The target was a subtilisin inhibitor domain-containing protein from Streptosporangium saharense: MRTVKIVATVLTLTAATMPSPLSGAVSESAVTLSLSVGDSPARSVLLRCDRDDSRPSFATACGMLGRFGGDLTRMTYDIDMICDEERVPHTVSASGTWEGRAVRFEHTYDNRCELTALTGPVFSF

The starting binder was a nanobody (VHH) of 125 residues: QVQLQESGGGLVQAGGSLRLSCAASGRTSSILAMGWYRQAPGKEREFVATIGLSGRTKYADSVKGRFTISRDNAKNTVYLQMNSLKPEDTAVYYCAAKTLEDDLSTRSYRRLTYWGQGTQVTVSS

Folding the sequences together gives this model.
């Protein structure tokens, strides 16, 4: 009977067609960040943390978000800082996906110092 | 919702010492950090020292090794021990407190800064 030759051939062929590395998609981490200072128009960036990015500021912001599991309401950077800057409202938002989960955040900070004390480099654009 | 009362200012000769106190009242459970700033005539207000809830301290370079900030949690009071005083230390010293407070209208937290009225320190040569 042909049993030995049929089984060996099928398994070998299947192994030889193995796809490329398991690259591409981990869970999506893409967040649109927005910053508005005083009455100025908002500025926005798309932060992609699910792939390499050559911009150092984006890599640093992704690291910061990663420390807090994408939960911007829990972010702290230097909470002991007592800020002595005039009030110039800094309104920020984040909207998108972190590791497959929806992200939605909006907050207004009294000035740049307050924004940095909680969010560090995340809104430094 | 936090009131700050400074005391301990006065006139002292160069090389002398003073101890400033700042008692906090009101919603003191919301306080994250307390500290001192100073303003000499004709100058901008400048940072002197801060102490956080964990006891972590920070100092301006101009006062390191001469000034010590400390906290009495039971009294909600912060102290600034000023040693080896110089005429350049002459200023109004302001106590400051940083809080984290509920903002029910936005269902979020805000960081707020409260200031004392200041106490004069004069160092004569």
């Amino acid at each position: 009977m042909r049993t030995v030759k049929i089984v060996a051939t099928v398994l070998t062929l299947t192994a030889a067609t193995m796809p490329s590395p398991l690259s591409g998609a981990v869970s999506e981490s893409a967040v649109t960040l927005s910053l508005s200072v005083g009455d100025s128009p908002a500025r926005s960036v798309l932060l992609r943390c699910d792939r390499d990015d050559s911009r150092p500021s984006f890599a640093t912001a992704c690291g910061m978000l990663g420390r807090f599991g994408g939960d911007l309401t829990r972010m702290t950077y230097d909470i002991d800082m007592i800020c002595d800057e005039e009030r110039v409202p800094h309104t920020v938002s984040a909207s998108g996906t972190w590791e497959g989960r929806a992200v939605r955040f909006e907050h207004t900070y009294d000035n740049r110092c307050e924004l940095t004390a909680l969010t560090g480099p995340v809104f430094s654009f | 919702q936090v009131q700050l009362q400074e005391s301990g200012g006065g006139l002292v000769q160069a090389g002398g010492s003073l101890r400033l106190s700042c008692a906090a009242s009101g919603r003191t459970s919301s306080i994250l950090a307390m500290g001192w700033y100073r303003q000499a005539p004709g100058k901008e207000r400048e940072f002197v020292a801060t102490i956080g809830l964990s006891g972590r301290t920070k100092y301006a370079d101009s006062v390191k090794g001469r000034f010590t900030i400390s906290r009495d949690n039971a009294k909600n009071t912060v102290y600034l021990q000023m040693n080896s005083l110089k005429p350049e230390d002459t200023a109004v010293y302001y106590c400051a407190a940083k809080t984290l407070e509920d903002d029910l209208s936005t269902r979020s937290y805000r960081r707020l800064t409260y200031w004392g009225q200041g106490t004069q320190v004069t160092v004569s040569s």

The site centered on a target loop, Met75 to Asp84, where the acidic Asp78, Asp80 and Asp84 lay among the hydrophobic Ile79, Met81 and Ile82. Around it, the target's helices supplied Thr73, Arg74, Glu114, Ala117 and Leu118, and its strand residues included Phe105 and His107. Residues are numbered sequentially along each chain, not by an antibody scheme.

Nothing was measured at the bench: all structures and effects on binding were computed. Each design was compared with the reference, meaning the best sequence up to that point. The first reference was the starting nanobody, which could not be placed reliably on the target.

## Design 1: M34Q

M34Q exchanged a hydrophobic CDR1 methionine, which had no assignable target contacts, for a polar side chain of similar length. Predicted affinity stayed about level, and the reference was kept. The modelled complex remained too uncertain to offer a structural explanation.

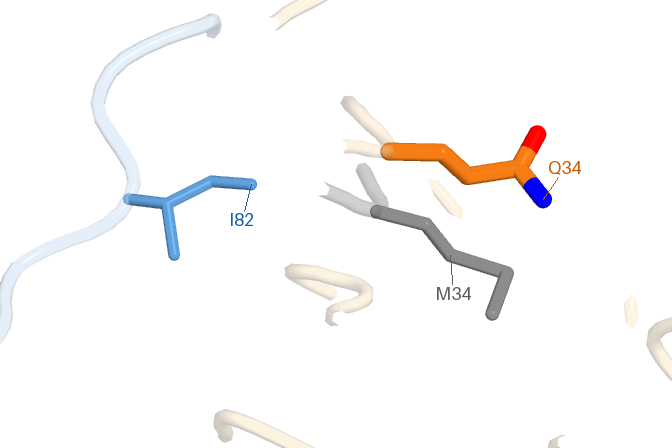
M34Q near target Ile82, with the old side chain in gray, the new one in orange and the target in blue. The close-ups each come from a single predicted structure, whose polar contacts are dashed; the discussion ignores those that don't recur across predictions.

## Design 2: T113K

Near the end of CDR3, T113K put a long, positive lysine in place of a threonine whose partners were likewise unknown. The calculation disfavored it, and it was dropped. With the nanobody still lacking a dependable placement, the loss could not be traced to any contact.

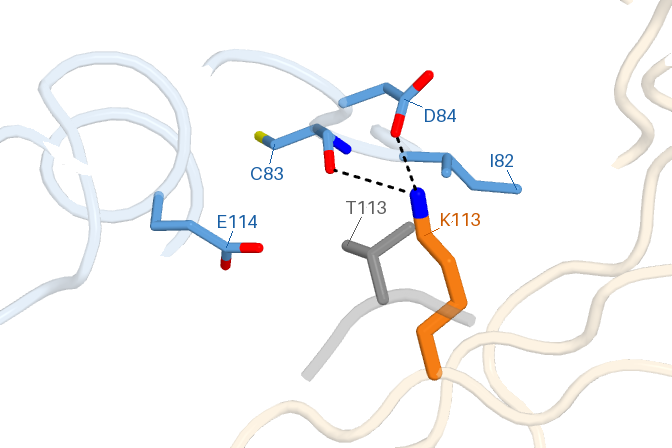
T113K with target Ile82, Cys83, Asp84 and Glu114.

## Design 3: R110Y

R110Y replaced a charged, flexible CDR3 arginine, again without defined contacts, with a neutral aromatic residue. Predicted affinity rose sharply, and this design became the reference.

The complex was now well defined, with binder Tyr110 resting against target His107. Tyrosine is a reasonable neighbor for a histidine ring, but the new contact need not have caused the gain. The benefit may have come from removing an arginine whose charge or reach suited this spot poorly.

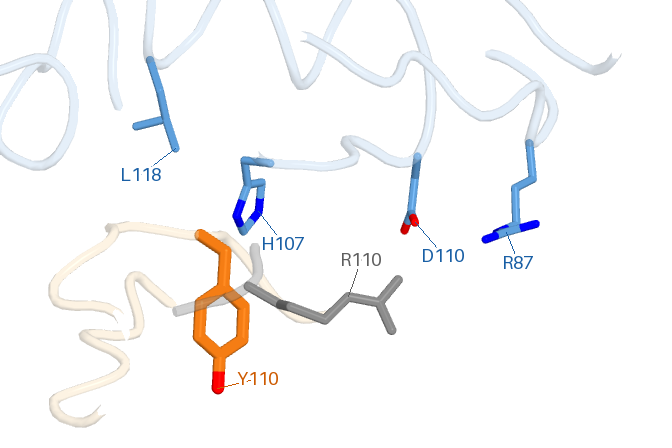
R110Y with target Arg87, His107, Asp110 and Leu118.

## Design 4: R111Y

R111Y made the same exchange one position along. Binder Arg111 had formed a salt bridge with target Glu114, hydrogen-bonded to the backbone of target Ile79 and Met81, and touched target Ala117. The design was far inferior by the score, so the arginine stayed.

The tyrosine lay against target Glu114, Ala117 and Leu118, with a hydrogen bond to the Ala117 backbone. Binder Ala33 and Tyr37 gained contacts on the target loop, but the losses included the salt bridge from binder Lys98 to target Glu114. A phenol probably could not stand in for a guanidinium group, which can pair with an acid while donating hydrogen bonds to backbone carbonyls.

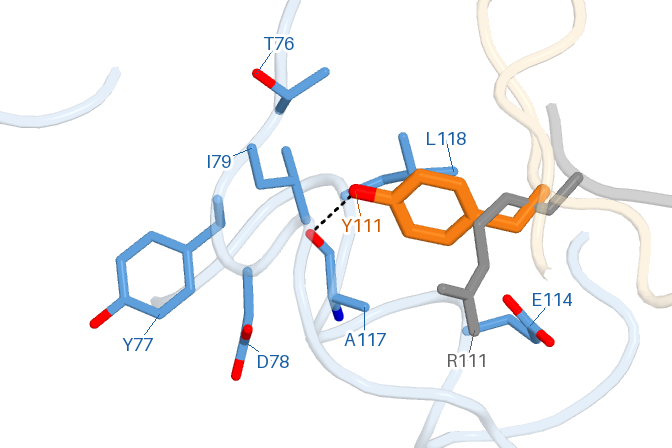
R111Y with target Thr76 to Ile79, Glu114, Ala117 and Leu118.

## Design 5: L32I

In CDR1, L32I moved the branch point of a side chain that leaned on target Ile79. The calculation had no real preference, and the leucine was retained. Isoleucine met the same target residue, while binder Tyr109 gained a hydrogen bond to target Arg74. This hydrophobic contact seemed to accept either shape.

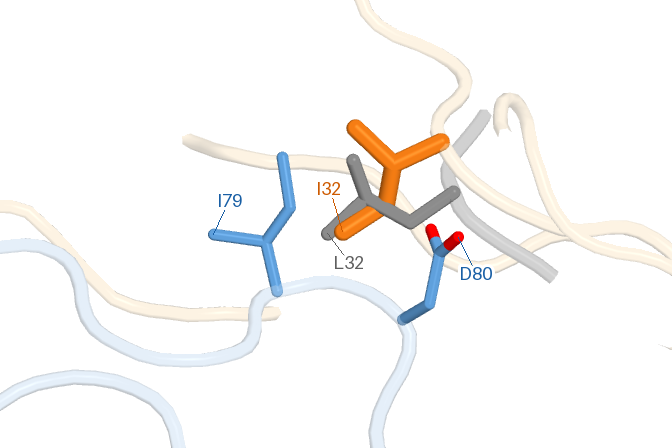
L32I beside target Ile79 and Asp80.

## Design 6: S108A

S108A removed the hydroxyl from a CDR3 serine that only grazed target Thr73, Arg74, Phe105 and His107. The substitution was predicted to boost binding and joined R110Y in the reference.

The alanine settled against target Phe105 and His107. Binder Asp103 also reached target His107 and binder Arg111 reached target Leu118, although binder Arg56 lost its salt bridge to target Asp80. A methyl group likely suited these aromatic neighbors better than a hydroxyl, which is costly to take out of water unless it finds a hydrogen-bond partner.

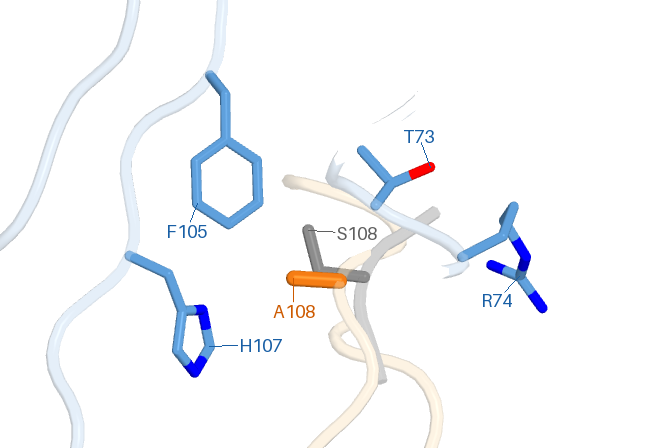
S108A among target Thr73, Arg74, Phe105 and His107.

## Design 7: A33P

A33P introduced a proline into CDR1, where the alanine had made only glancing contact with target Asp80. The calculation favored it, and it too was carried forward.

The proline ring sat against target Asp80. Binder Arg56 recovered its salt bridge to that aspartate, and binder Phe47 and Lys58 came against target Asp84, while binder Tyr109 and Arg111 drew away from target Leu118. Proline adds contact surface and restricts the backbone, and either effect could have helped seat the nanobody on the target loop.

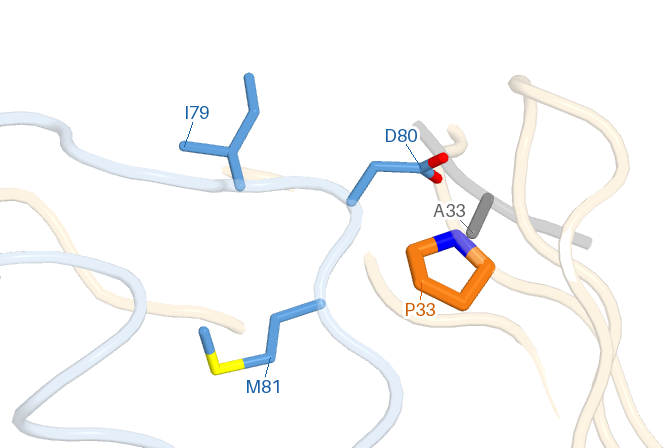
A33P with target Ile79, Asp80 and Met81.

## Design 8: G52S

G52S added a small polar side chain in CDR2, where glycine had just brushed target Asp80 and Ile82. Predicted affinity hardly moved, and the reference stood. The serine hydrogen-bonded to target Asp80 and touched target Ile82. Perhaps the new bond merely repaid the cost of stripping water from both partners.

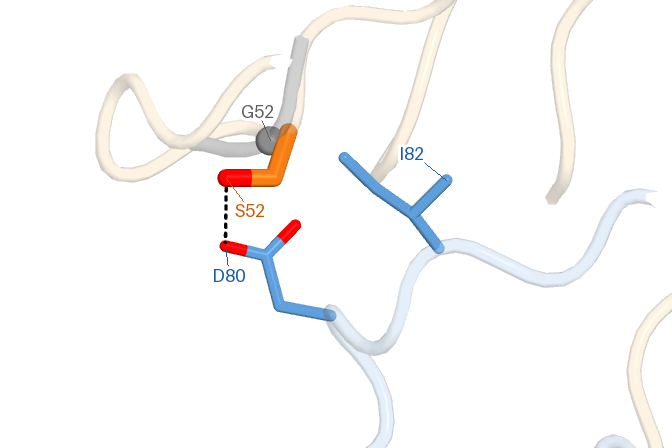
G52S beside target Asp80 and Ile82.

## Design 9: R111V

R111V put a short, branched hydrophobe in place of the arginine that linked target Glu114 to the backbone of target Ile79 and Met81. Predicted affinity fell steeply, and the design was set aside.

Valine touched target Met81 and Glu114 but made none of the polar bonds. Some packing appeared elsewhere, while binder Asp103 and Thr106 lost target His107 and binder Leu100 traded target Ile79 for Leu118. As with tyrosine, the missing charge and hydrogen bonds to the loop were the likely cause.

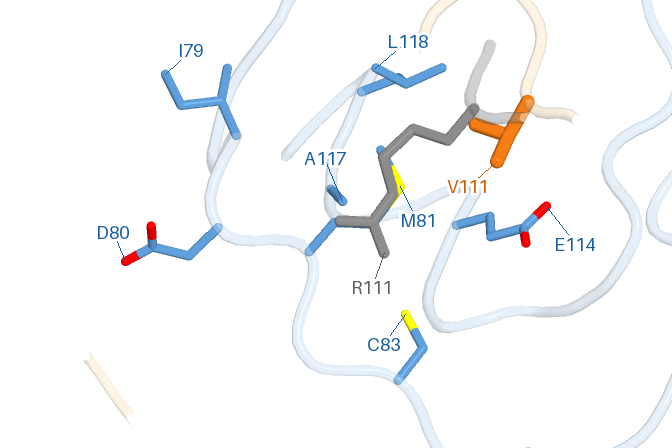
R111V with target Ile79 to Met81, Cys83, Glu114, Ala117 and Leu118.

## Design 10: Y110S

Y110S cut the CDR3 tyrosine lying against target His107 down to a serine. By the score the two designs were about equal, and tyrosine remained in the reference. Serine still reached target His107, and binder Thr106 also settled against it, while binder Arg107 lost its packing with target Thr73. The aromatic ring appeared dispensable.

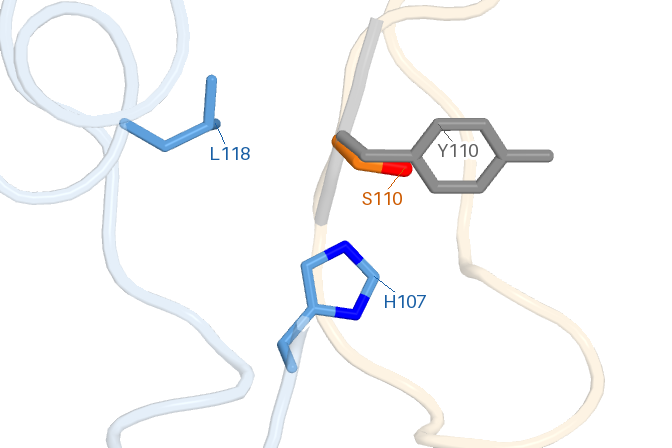
Y110S with target His107 and Leu118.

## Design 11: Y110G

Y110G removed altogether the side chain that met target His107. The calculation was again indifferent, leaving the reference unchanged.

Glycine made only a faint contact with target Leu118, and the salt bridge from binder Arg56 to target Asp80 lapsed. Since tyrosine, serine and glycine all served, the large gain from R110Y probably came from losing arginine. One caveat is that the small residues were tested with S108A and A33P present, which may have cushioned the loss of the ring.

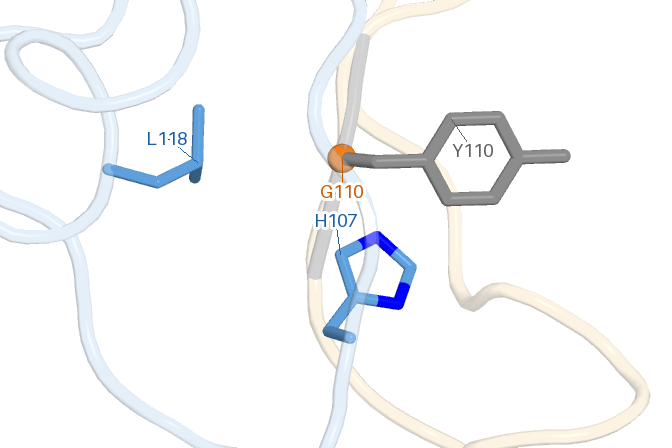
Y110G with target His107 and Leu118.

## Design 12: P33G

P33G swapped the rigid CDR1 proline resting on target Asp80 for the most flexible residue. This was predicted to diminish binding greatly, and proline was kept.

Glycine held no lasting contact with the target. Binder Phe47 and Lys58 also let go of target Asp84, breaking the lysine's salt bridge. With proline ahead of both alanine and glycine, the position seemed to reward a filled, conformationally restricted CDR1 that supported contacts farther along the target loop.

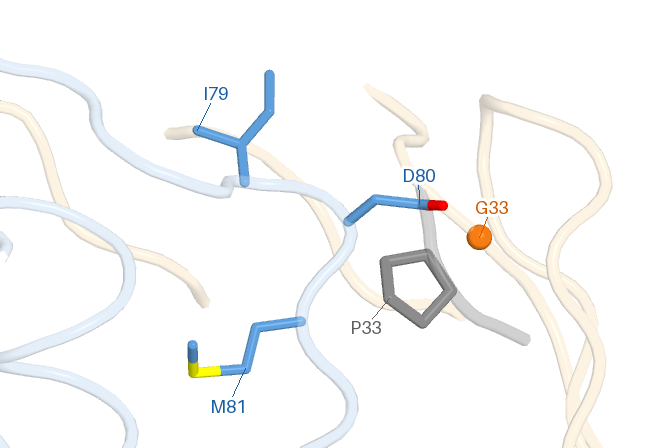
P33G with target Ile79, Asp80 and Met81.

## Design 13: S54T

S54T added a methyl group to a CDR2 serine that hydrogen-bonded to target Asp80 through both backbone and side chain. No appreciable change in binding was predicted, and the substitution was not adopted. Threonine preserved those bonds, and its methyl apparently neither helped nor got in the way.

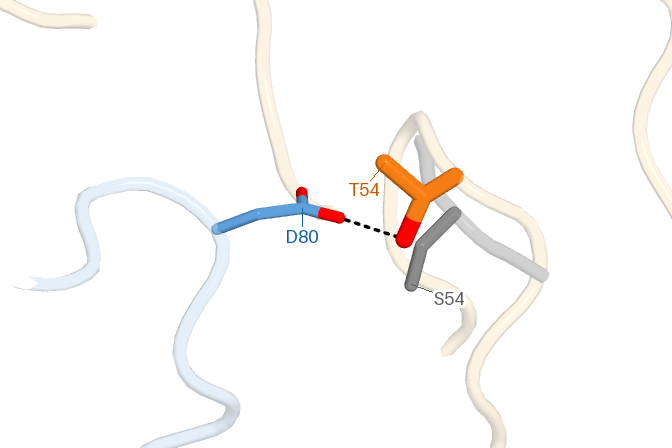
S54T beside target Asp80.

## Design 14: R111F

R111F placed a nonpolar aromatic ring where arginine had engaged target Glu114 and the backbone of target Ile79 and Met81. It was strongly disfavored by the calculation and went no further.

Phenylalanine lay on target Glu114, Ala117 and Leu118, with no bonds to the loop. Binder Tyr109 gained target Leu118 but lost its main-chain hydrogen bond with target Thr73, and binder Pro33 and Tyr110 lost their packing. Taken with tyrosine and valine, this suggested that covering the target helix could not replace the arginine's polar network.

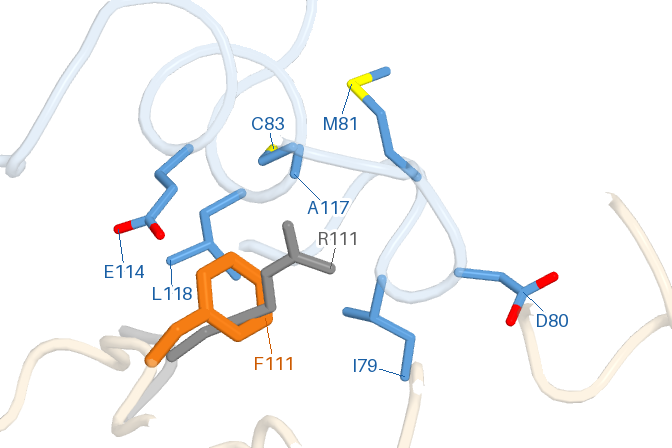
R111F with target Ile79 to Met81, Cys83, Glu114, Ala117 and Leu118.

## Design 15: K98Y

At the base of CDR3, K98Y replaced a lysine that formed a salt bridge with target Glu114. The result was markedly inferior by the score, and the lysine stayed.

Tyrosine leaned on target Ile82 instead, and binder Lys58 lost its own contact there. Binder Phe47 parted from target Asp84, as did binder Arg56 from target Asp80. The lost charge pair was a likely cause, though the bulky ring may also have disturbed the fit along the loop.

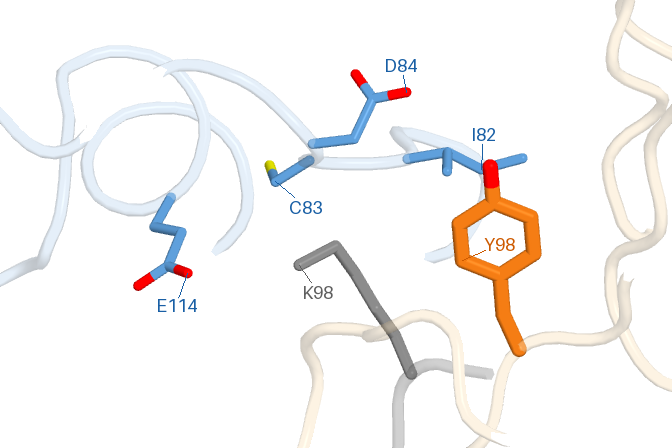
K98Y with target Ile82, Cys83, Asp84 and Glu114.

## Design 16: R107F

R107F exchanged a CDR3 arginine for phenylalanine. The arginine had touched target Thr73 and used its backbone to hydrogen-bond to target Arg74, bringing two positive charges close together. Predicted affinity was essentially unchanged, and the reference was retained.

Phenylalanine kept the packing and the backbone bond. Binder Tyr109 gained target Leu118, and binder Arg56 lost its salt bridge to target Asp80. Any repulsion between the arginines was perhaps mild, or its relief was offset by these shifts.

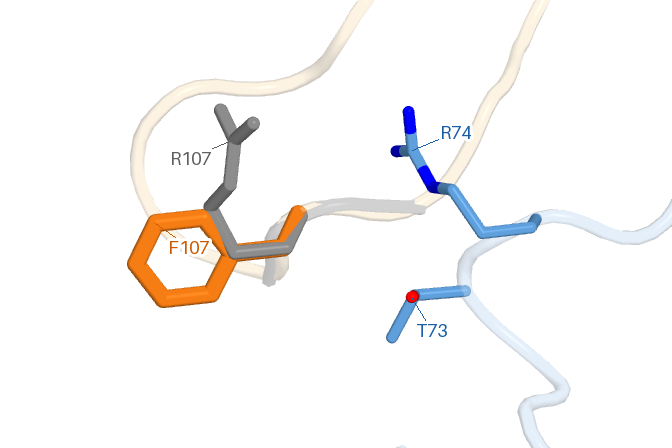
R107F beside target Thr73 and Arg74.

## The final design and what the target favored

Design 7 was the best overall, combining A33P, S108A and R110Y, and it was far superior to the start by the score.

Its sequence was: QVQLQESGGGLVQAGGSLRLSCAASGRTSSILPMGWYRQAPGKEREFVATIGLSGRTKYADSVKGRFTISRDNAKNTVYLQMNSLKPEDTAVYYCAAKTLEDDLSTRAYYRLTYWGQGTQVTVSS

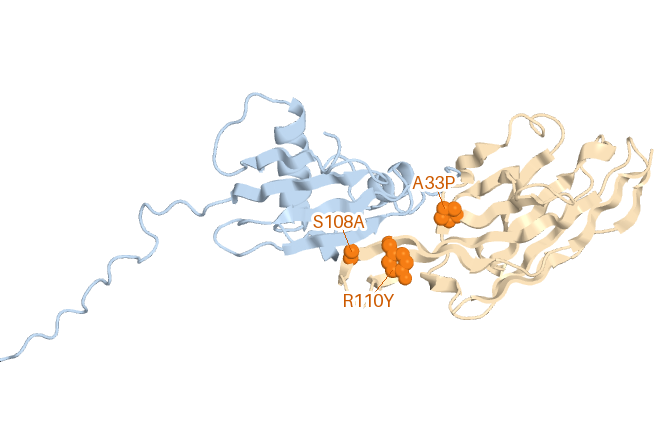
The whole final complex, with the target in pale blue, the binder in pale orange and the side chains that differ from the start as orange spheres.

In its confidently modelled interface, binder Leu32 and Leu100 met target Ile79, while binder Pro33, Leu53, Ser54 and Arg56 gathered around target Asp80. Binder Phe47, Thr50 and Lys58 covered the end of the target loop at Ile82 and Asp84. Across the site, binder Asp102, Arg107 and Tyr109 held target Arg74, and binder Asp103, Thr106, Ala108 and Tyr110 surrounded target His107.

The predictions strongly favored keeping the binder's positive charges facing target Glu114: lysine at 98, and arginine at 111, where it also bonded to the target loop's backbone. Every aromatic or aliphatic replacement tried at these positions was costly, even when it made new contacts. They also favored proline at binder position 33, against target Asp80, and a small nonpolar alanine at 108, against target Phe105 and His107. Glycine at 33 and arginine at 110 were the other main residues to avoid, and lysine at 113 was disfavored in the starting background.

Elsewhere the predictions left the binder some freedom, accepting leucine or isoleucine at 32, glycine or serine at 52, serine or threonine at 54, arginine or phenylalanine at 107, and tyrosine, serine or glycine at 110.